Designing a minibinder against a Bacillota polyketide cyclase protein

The target is a polyketide cyclase / dehydrase and lipid transport protein from Bacillota, possibly a single domain of it.

Target sequence: MELTNTKAFPFTIDTAWQALHKTSSLNVEPGSKVEIISDTEWKAHVLDTAGKEISCTHYTATFDEEKKIVTVEGVSNKKHVHDFIYLGLSKIDENHVELKVDMEINLGIHLIARAIAPFIKKHAENIIMQEIFNNFEAICTGNEVKPISQEELDSLAKEAMAKHFSK

Starting binder sequence: EREIEEFIAYFFLFKDSDKILEKFASEVRKDIRKLPSKEARIELIADIKAEFFEIIDNHLMSDKEKKKAKKNVNKLIKLLKKAVN

All structures and binding effects here are predicted by computation, not measured.

Round 1 makes Glu3Tyr + Phe52Ile in the binder's first and third helices. The starting design cannot be placed reliably on the target, so the old contacts are unknown. When the pair is introduced, the predicted complex is tighter, and this design becomes the incumbent, the one to beat. Tyr3 lies against target Pro30, Ile127, Ile128 and Leu153 and hydrogen-bonds to Glu131, while Ile52 meets target Ile112. A ring plausibly suits the greasy site around position 3 better than a charge, but neither mutation can take sole credit.

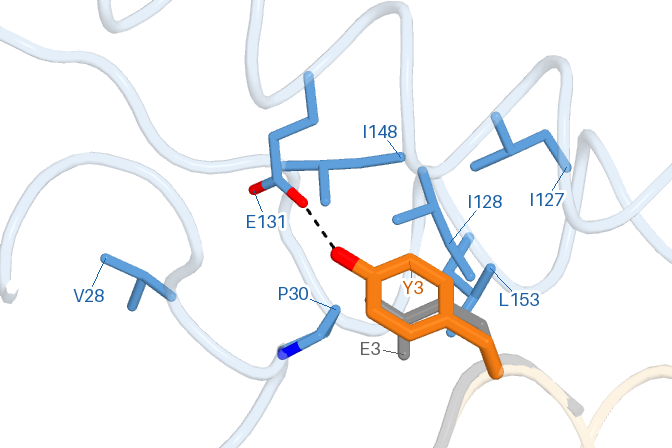
Glu3Tyr near target Pro30, Ile127, Ile128 and Glu131, with the old side chain gray, the new one orange and target residues blue. In every panel, a dashed line is a polar contact in that particular model; only those that persist from model to model count as bonds in the text.

Round 2 tries Phe7Ile + Phe24Gln + Glu51Leu. Phe7 sits among target Ile120, His123, Ala124, Ile127, Ala157 and Met161, Phe24 touches target Ala115 and Ile116, and Glu51 touches target Ile109. Given these mutations, the model expects diminished binding, so the incumbent stays. The variant has no dependable placement. Losing the ring at position 7 or putting a polar group at 24 may spoil hydrophobic packing.

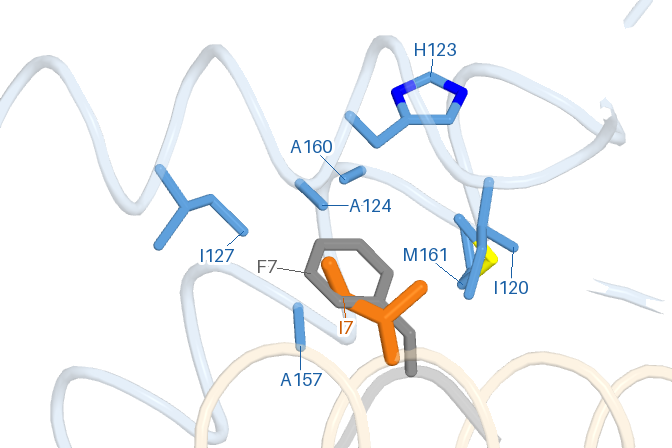
Phe7Ile among target Ile120, His123, Ile127 and Met161.

Round 3 makes Glu1Ser at the binder's amino terminus, where the glutamate only grazes target Glu29. The variant behaves in prediction as an improved binder and is kept. Ser1 brushes target Glu29, Ile105 and Leu107, and binder Arg2 gains contact with target Pro30. Removing a negative charge near another probably helps.

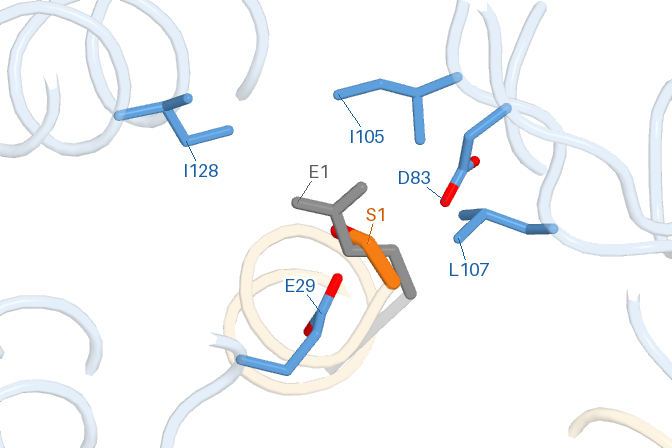
Glu1Ser beside target Glu29, Ile105 and Leu107.

Round 4 tries Leu44Trp + Ile48Leu in the third helix, where the old residues rest on target Leu111 and Ile112 respectively. For this variant, predicted binding deteriorates, and the pair is dropped. Both positions keep their partners, but binder Val28 loses target Leu111. The bulky tryptophan or the reshaped side chain at 48 may disturb neighboring packing.

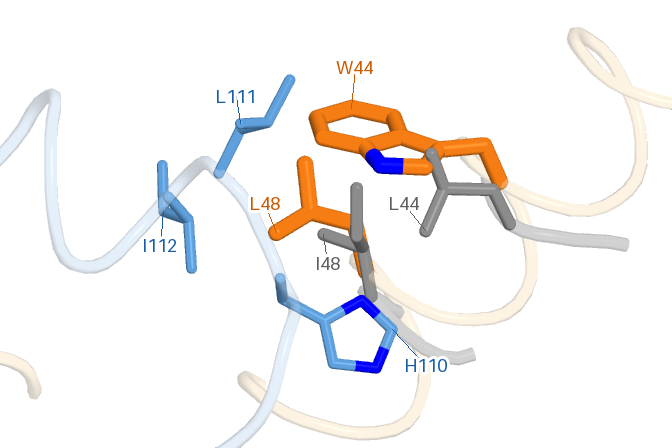
Leu44Trp + Ile48Leu beside target His110, Leu111 and Ile112.

Round 5 makes Phe24Val in the second helix, replacing a ring that lies on target Ala115 and Ile116. When it is introduced, the modelled complex is far tighter, giving a new incumbent. Val24 retains target Ile116. Elsewhere, binder Tyr3 gains a hydrogen bond to the backbone of target Val28, and binder Ile4 reaches target Ile105. A smaller hydrophobe here seems to let the first helix settle better.

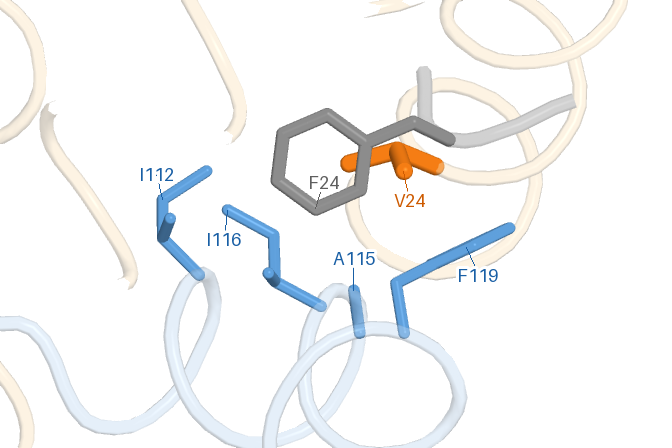
Phe24Val near target Ala115, Ile116 and Phe119.

Round 6 tries Phe7Trp, in the pocket formed by target Ile120, His123, Ala124, Ile127, Ala157 and Met161. Given this mutation, the model expects greatly diminished binding, and Phe7 stays. Trp7 keeps those neighbors and adds target Ala160, but binder Tyr3 loses target Val28 and Ile127, and binder Arg2 loses target Pro30. The larger ring probably wedges the helix out of position: a residue can touch more while the interface as a whole suffers.

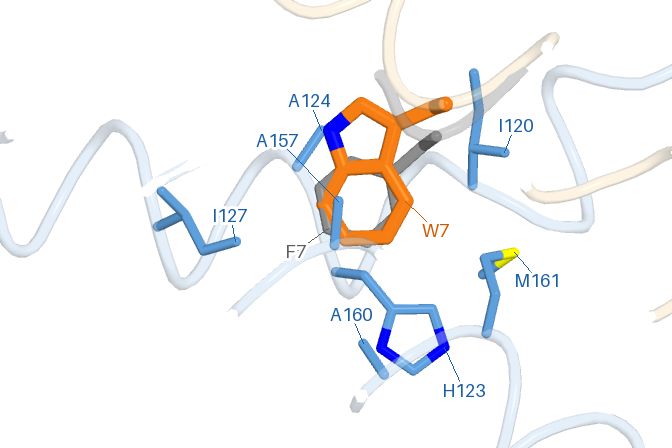
Phe7Trp among target Ile120, His123, Ala160 and Met161.

Round 7 makes Tyr10Trp + Phe14Asp. Tyr10 hydrogen-bonds to target Asp154 and lies along Ala157, Lys158 and Met161, while Phe14 covers target Lys158, Met161, Ala162 and Phe165. The variant is modelled as a compromised binder and is set aside. Trp10 preserves the tyrosine's contacts, whereas Asp14 hardly reaches its patch. Lost hydrophobic cover at 14 is the likelier cause, though it is not tested alone.

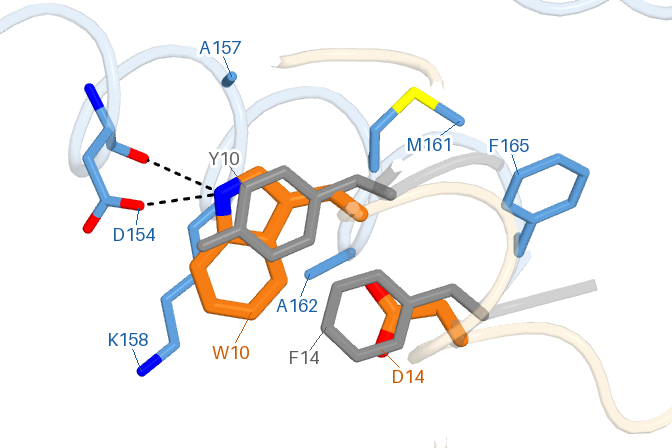
Tyr10Trp + Phe14Asp along target Asp154, Lys158, Met161 and Phe165.

Round 8 tries Glu51Phe, where the glutamate leans on target Ile109 and hydrogen-bonds to its backbone. For this variant, predicted binding persists about unchanged, and the incumbent holds. Phe51 contacts target Leu107, Ile109 and Ile112, so added packing may simply offset the lost hydrogen bond.

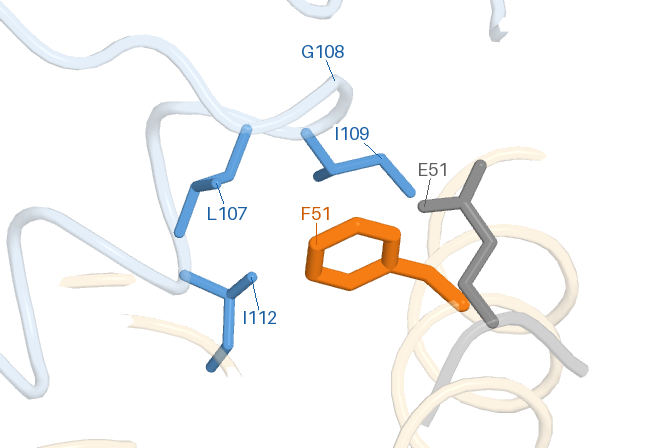
Glu51Phe beside target Leu107, Ile109 and Ile112.

Round 9 makes Glu6Ala. Glu6 touches target Leu153 and sits close to the similarly charged Asp154. When alanine is introduced, the predicted complex is tighter, and the mutation is carried forward. Ala6 still touches target Leu153, while binder Phe7 gains target Ala160 and binder Phe11 gains target Ile120. Relief of charge repulsion is the likely reason, apparently outweighing hydrogen bonds lost by binder Arg2.

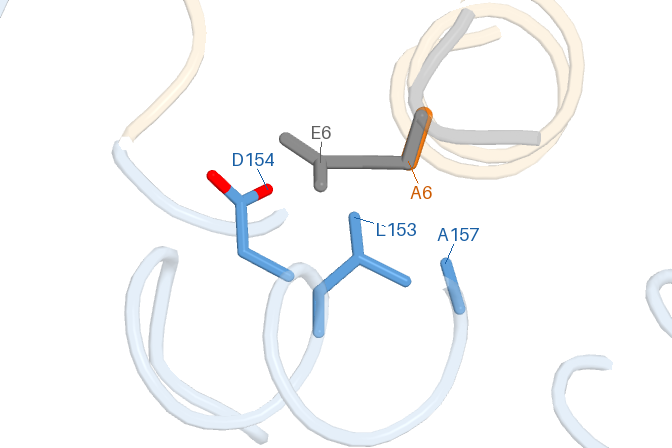
Glu6Ala next to target Leu153, Asp154 and Ala157.

Round 10 tries Arg2Phe + Phe7Leu + Asp31Glu. Arg2 contacts target Glu29, Pro30 and Val46 and hydrogen-bonds to Gln150, Phe7 fills its pocket, and Asp31 forms a salt bridge with target Arg114. Given these mutations, the model expects essentially unaltered binding, and none is kept. Phe2 lies against target Val46, Ile54, Gln150 and Leu153, Leu7 occupies most of the pocket, and Glu31 preserves the bridge. Each may be an adequate substitute, or gains and losses may cancel.

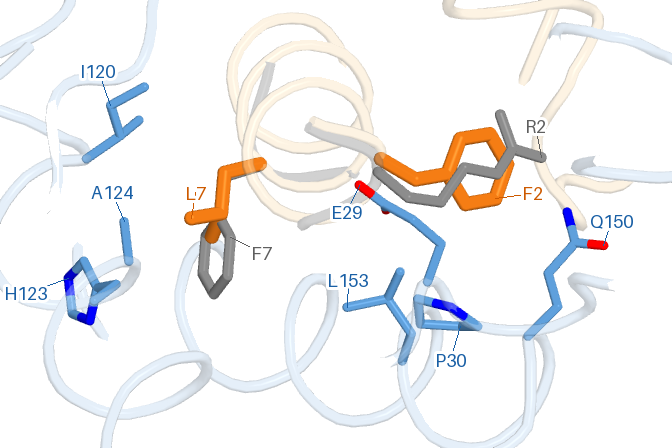
Arg2Phe + Phe7Leu with target Glu29, Pro30, Ile120, His123 and Gln150.

Round 11 makes Ile4Met + Ile8Tyr + Phe11Ile. Ile4 touches target Met1, Ile105 and Leu107, Ile8 touches target Ile109, and Phe11 spans target Ile116, Phe119, Ile120 and Phe165. The variant behaves in prediction as a severely compromised binder and is discarded. Met4 and Tyr8 both reach target Ile120, while Ile11 lets go of target Phe119 and Ile120. Shape, beyond greasiness alone, seems to matter on this helix face.

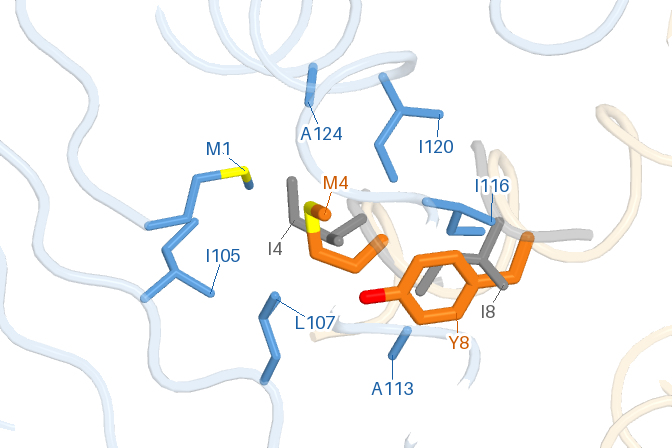
Ile4Met + Ile8Tyr near target Ile105, Leu107, Ile116 and Ile120.

Round 12 tries Ile52Leu, at a position resting on target Ile112. For this variant, binding is expected to stay much the same, so Ile52 remains. Leu52 only skims target Ile109 and Ile112. Binder Glu51 gains a salt bridge to target Lys78 as binder Tyr10 loses its hydrogen bond to target Asp154, perhaps an even trade.

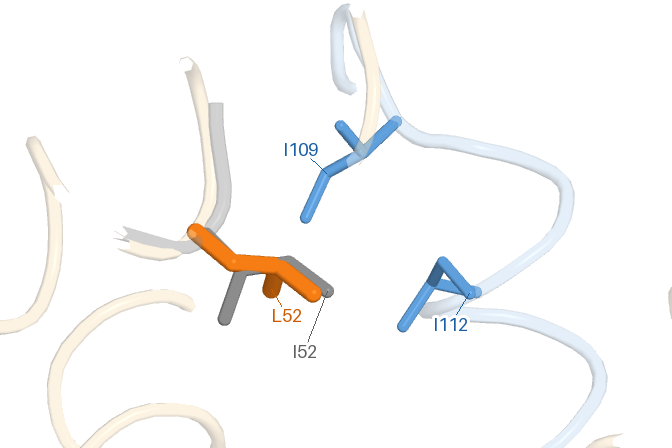
Ile52Leu beside target Ile109 and Ile112.

Round 13 makes Ile4Pro + Leu60Arg + Glu65Leu. Ile4 sits on target Met1, Ile105 and Leu107, the loop residue Leu60 on target Glu151 and Asp154, and Glu65 in the fourth helix pairs with target Lys158. When these mutations are introduced, the computed complex is far weaker, and the incumbent stands. Pro4 keeps the same neighbors and Arg60 pairs with target Glu151, but Leu65 cannot form a salt bridge. That loss may contribute, as may distortion of the first helix by proline, since binder Tyr3 loses its bond to target Val28.

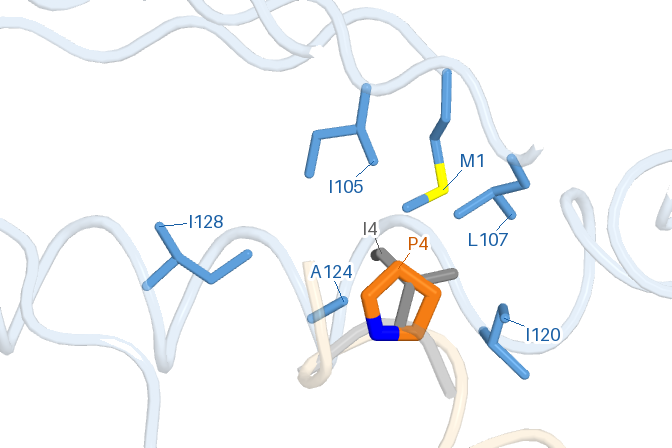
Ile4Pro near target Met1, Ile105 and Leu107.

Round 14 tries Phe12Tyr + Phe14Arg + Glu54Arg. Phe12 touches target Ile116, Phe14 covers the patch around target Met161 and Phe165, and Glu54 in the third helix pairs with target Lys78. Given these mutations, the model expects sharply diminished binding, and they are dropped. Tyr12 shifts to target Ile112, Arg14 loses target Lys158 and Phe165, and Arg54 puts a positive charge beside target Lys78. Lost packing and new repulsion are both plausible causes.

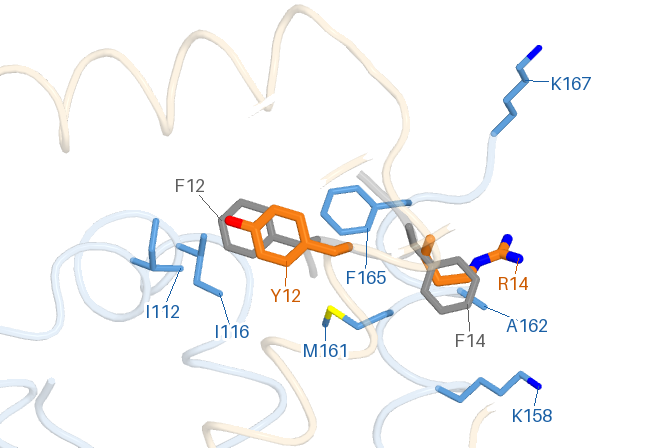
Phe12Tyr + Phe14Arg with target Ile112, Ile116, Met161 and Phe165.

Round 15 makes Glu51His. The glutamate lies on target Gly108 and Ile109, hydrogen-bonding to the latter's backbone. The variant is modelled as roughly equivalent to the incumbent and does not replace it. His51 keeps the packing without the hydrogen bond, suggesting, as round 8 does, a tolerant position.

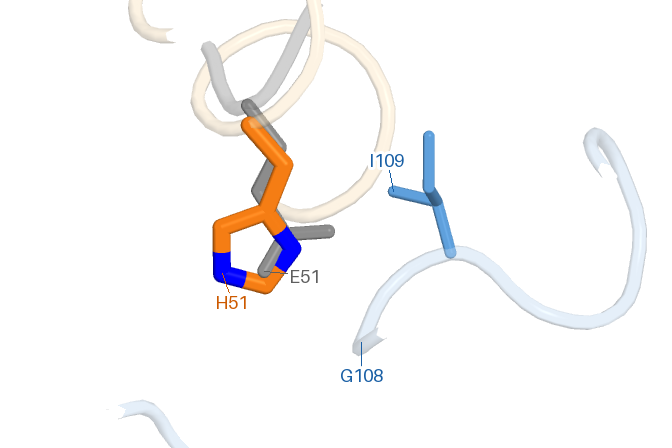
Glu51His beside target Gly108 and Ile109.

Round 16 tries Phe7Leu + Glu54Thr, changing the ring in the pocket by target Ile120 and the partner of target Lys78. For this variant, predicted binding is about unchanged, and the incumbent stays. Leu7 holds the pocket except for target Ile127 and Ala160, and Thr54 makes no lasting contact. Leucine again appears acceptable, and the salt bridge looks dispensable.

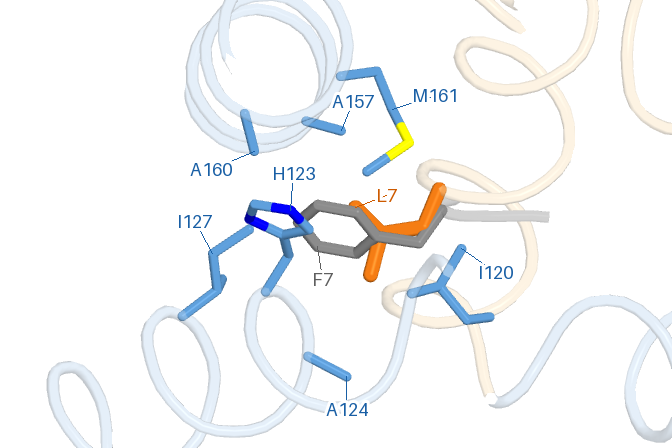
Phe7Leu among target Ile120, His123, Ala124 and Met161.

Round 17 makes Lys15Met + Ile52Leu + His59Ser. In the binder's loops, Lys15 touches target Phe165 and His59 hydrogen-bonds to target Gln150 and Asp154; Ile52 rests on target Ile112. When these mutations are introduced, the predicted complex is tighter, and all are kept. Met15 stays on target Phe165, Leu52 meets target Ile109 and Ile112, and Ser59 just brushes target Asp154. Binder Arg2 regains hydrogen bonds to the backbone of target Pro30 and Leu47. Because Ile52Leu alone makes little difference, the loop mutations or the combination probably matter. Methionine may suit an aromatic neighbor, but the contacts do not settle the cause.

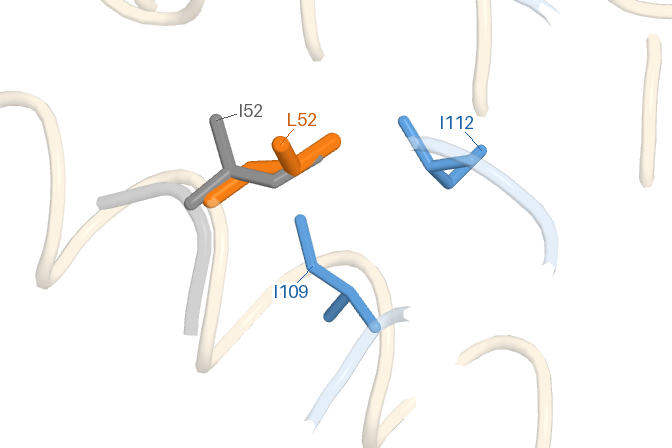
Ile52Leu with target Ile109 and Ile112.

This last incumbent is the best design overall, predicted to bind far better than the start. It carries Glu1Ser + Glu3Tyr + Glu6Ala + Lys15Met + Phe24Val + Phe52Leu + His59Ser.

Final binder sequence: SRYIEAFIAYFFLFMDSDKILEKVASEVRKDIRKLPSKEARIELIADIKAELFEIIDNSLMSDKEKKKAKKNVNKLIKLLKKAVN

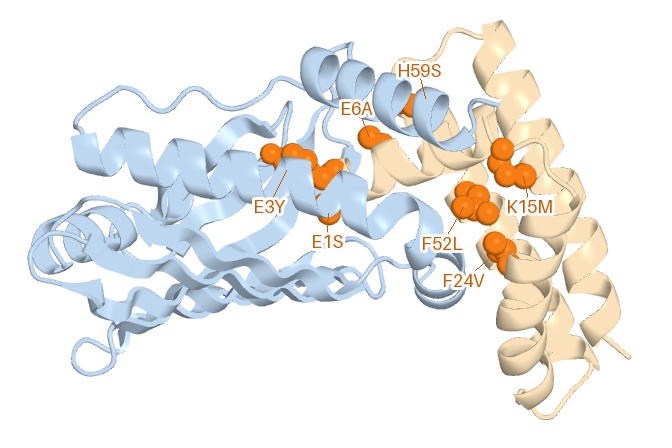
The final complex, with the target pale blue, the binder pale orange and side chains that differ from the start as orange spheres.

Against this target, the predictions favor a closely fitted hydrophobic face on the binder's first helix. Tyr3 supplies a ring for target Pro30, Ile127 and Ile128 and a hydrogen bond to the Val28 backbone, and Ile4 covers target Ile105 and Leu107. Position 7 takes phenylalanine, or apparently leucine. The aromatic binder residues Tyr10, Phe11 and Phe14 cover the target helices bearing Ile116 to Ile120 and Asp154 to Phe165, with binder Met15 alongside. On the other helices, the favored side chains are aliphatic and modest in size: Val24 against target Ile116, and Val28, Leu44, Ile48 and leucine or isoleucine at 52 around target Ile109, Leu111 and Ile112.

At the edges, the predictions favor small neutral residues at binder positions 1 and 6, near target Glu29 and Asp154. The best design retains acids facing target Arg114, Lys158 and Lys78, although binder position 51 is permissive and 54 appears to accept threonine. The clearest things to avoid are excess bulk, as with tryptophan at 7 or phenylalanine at 24, and like charges facing each other. On the less certain evidence of combined mutations, the predictions also disfavor charge at 14, proline in the first helix, and reshaping positions 4, 8 and 11 or 44 and 48 together.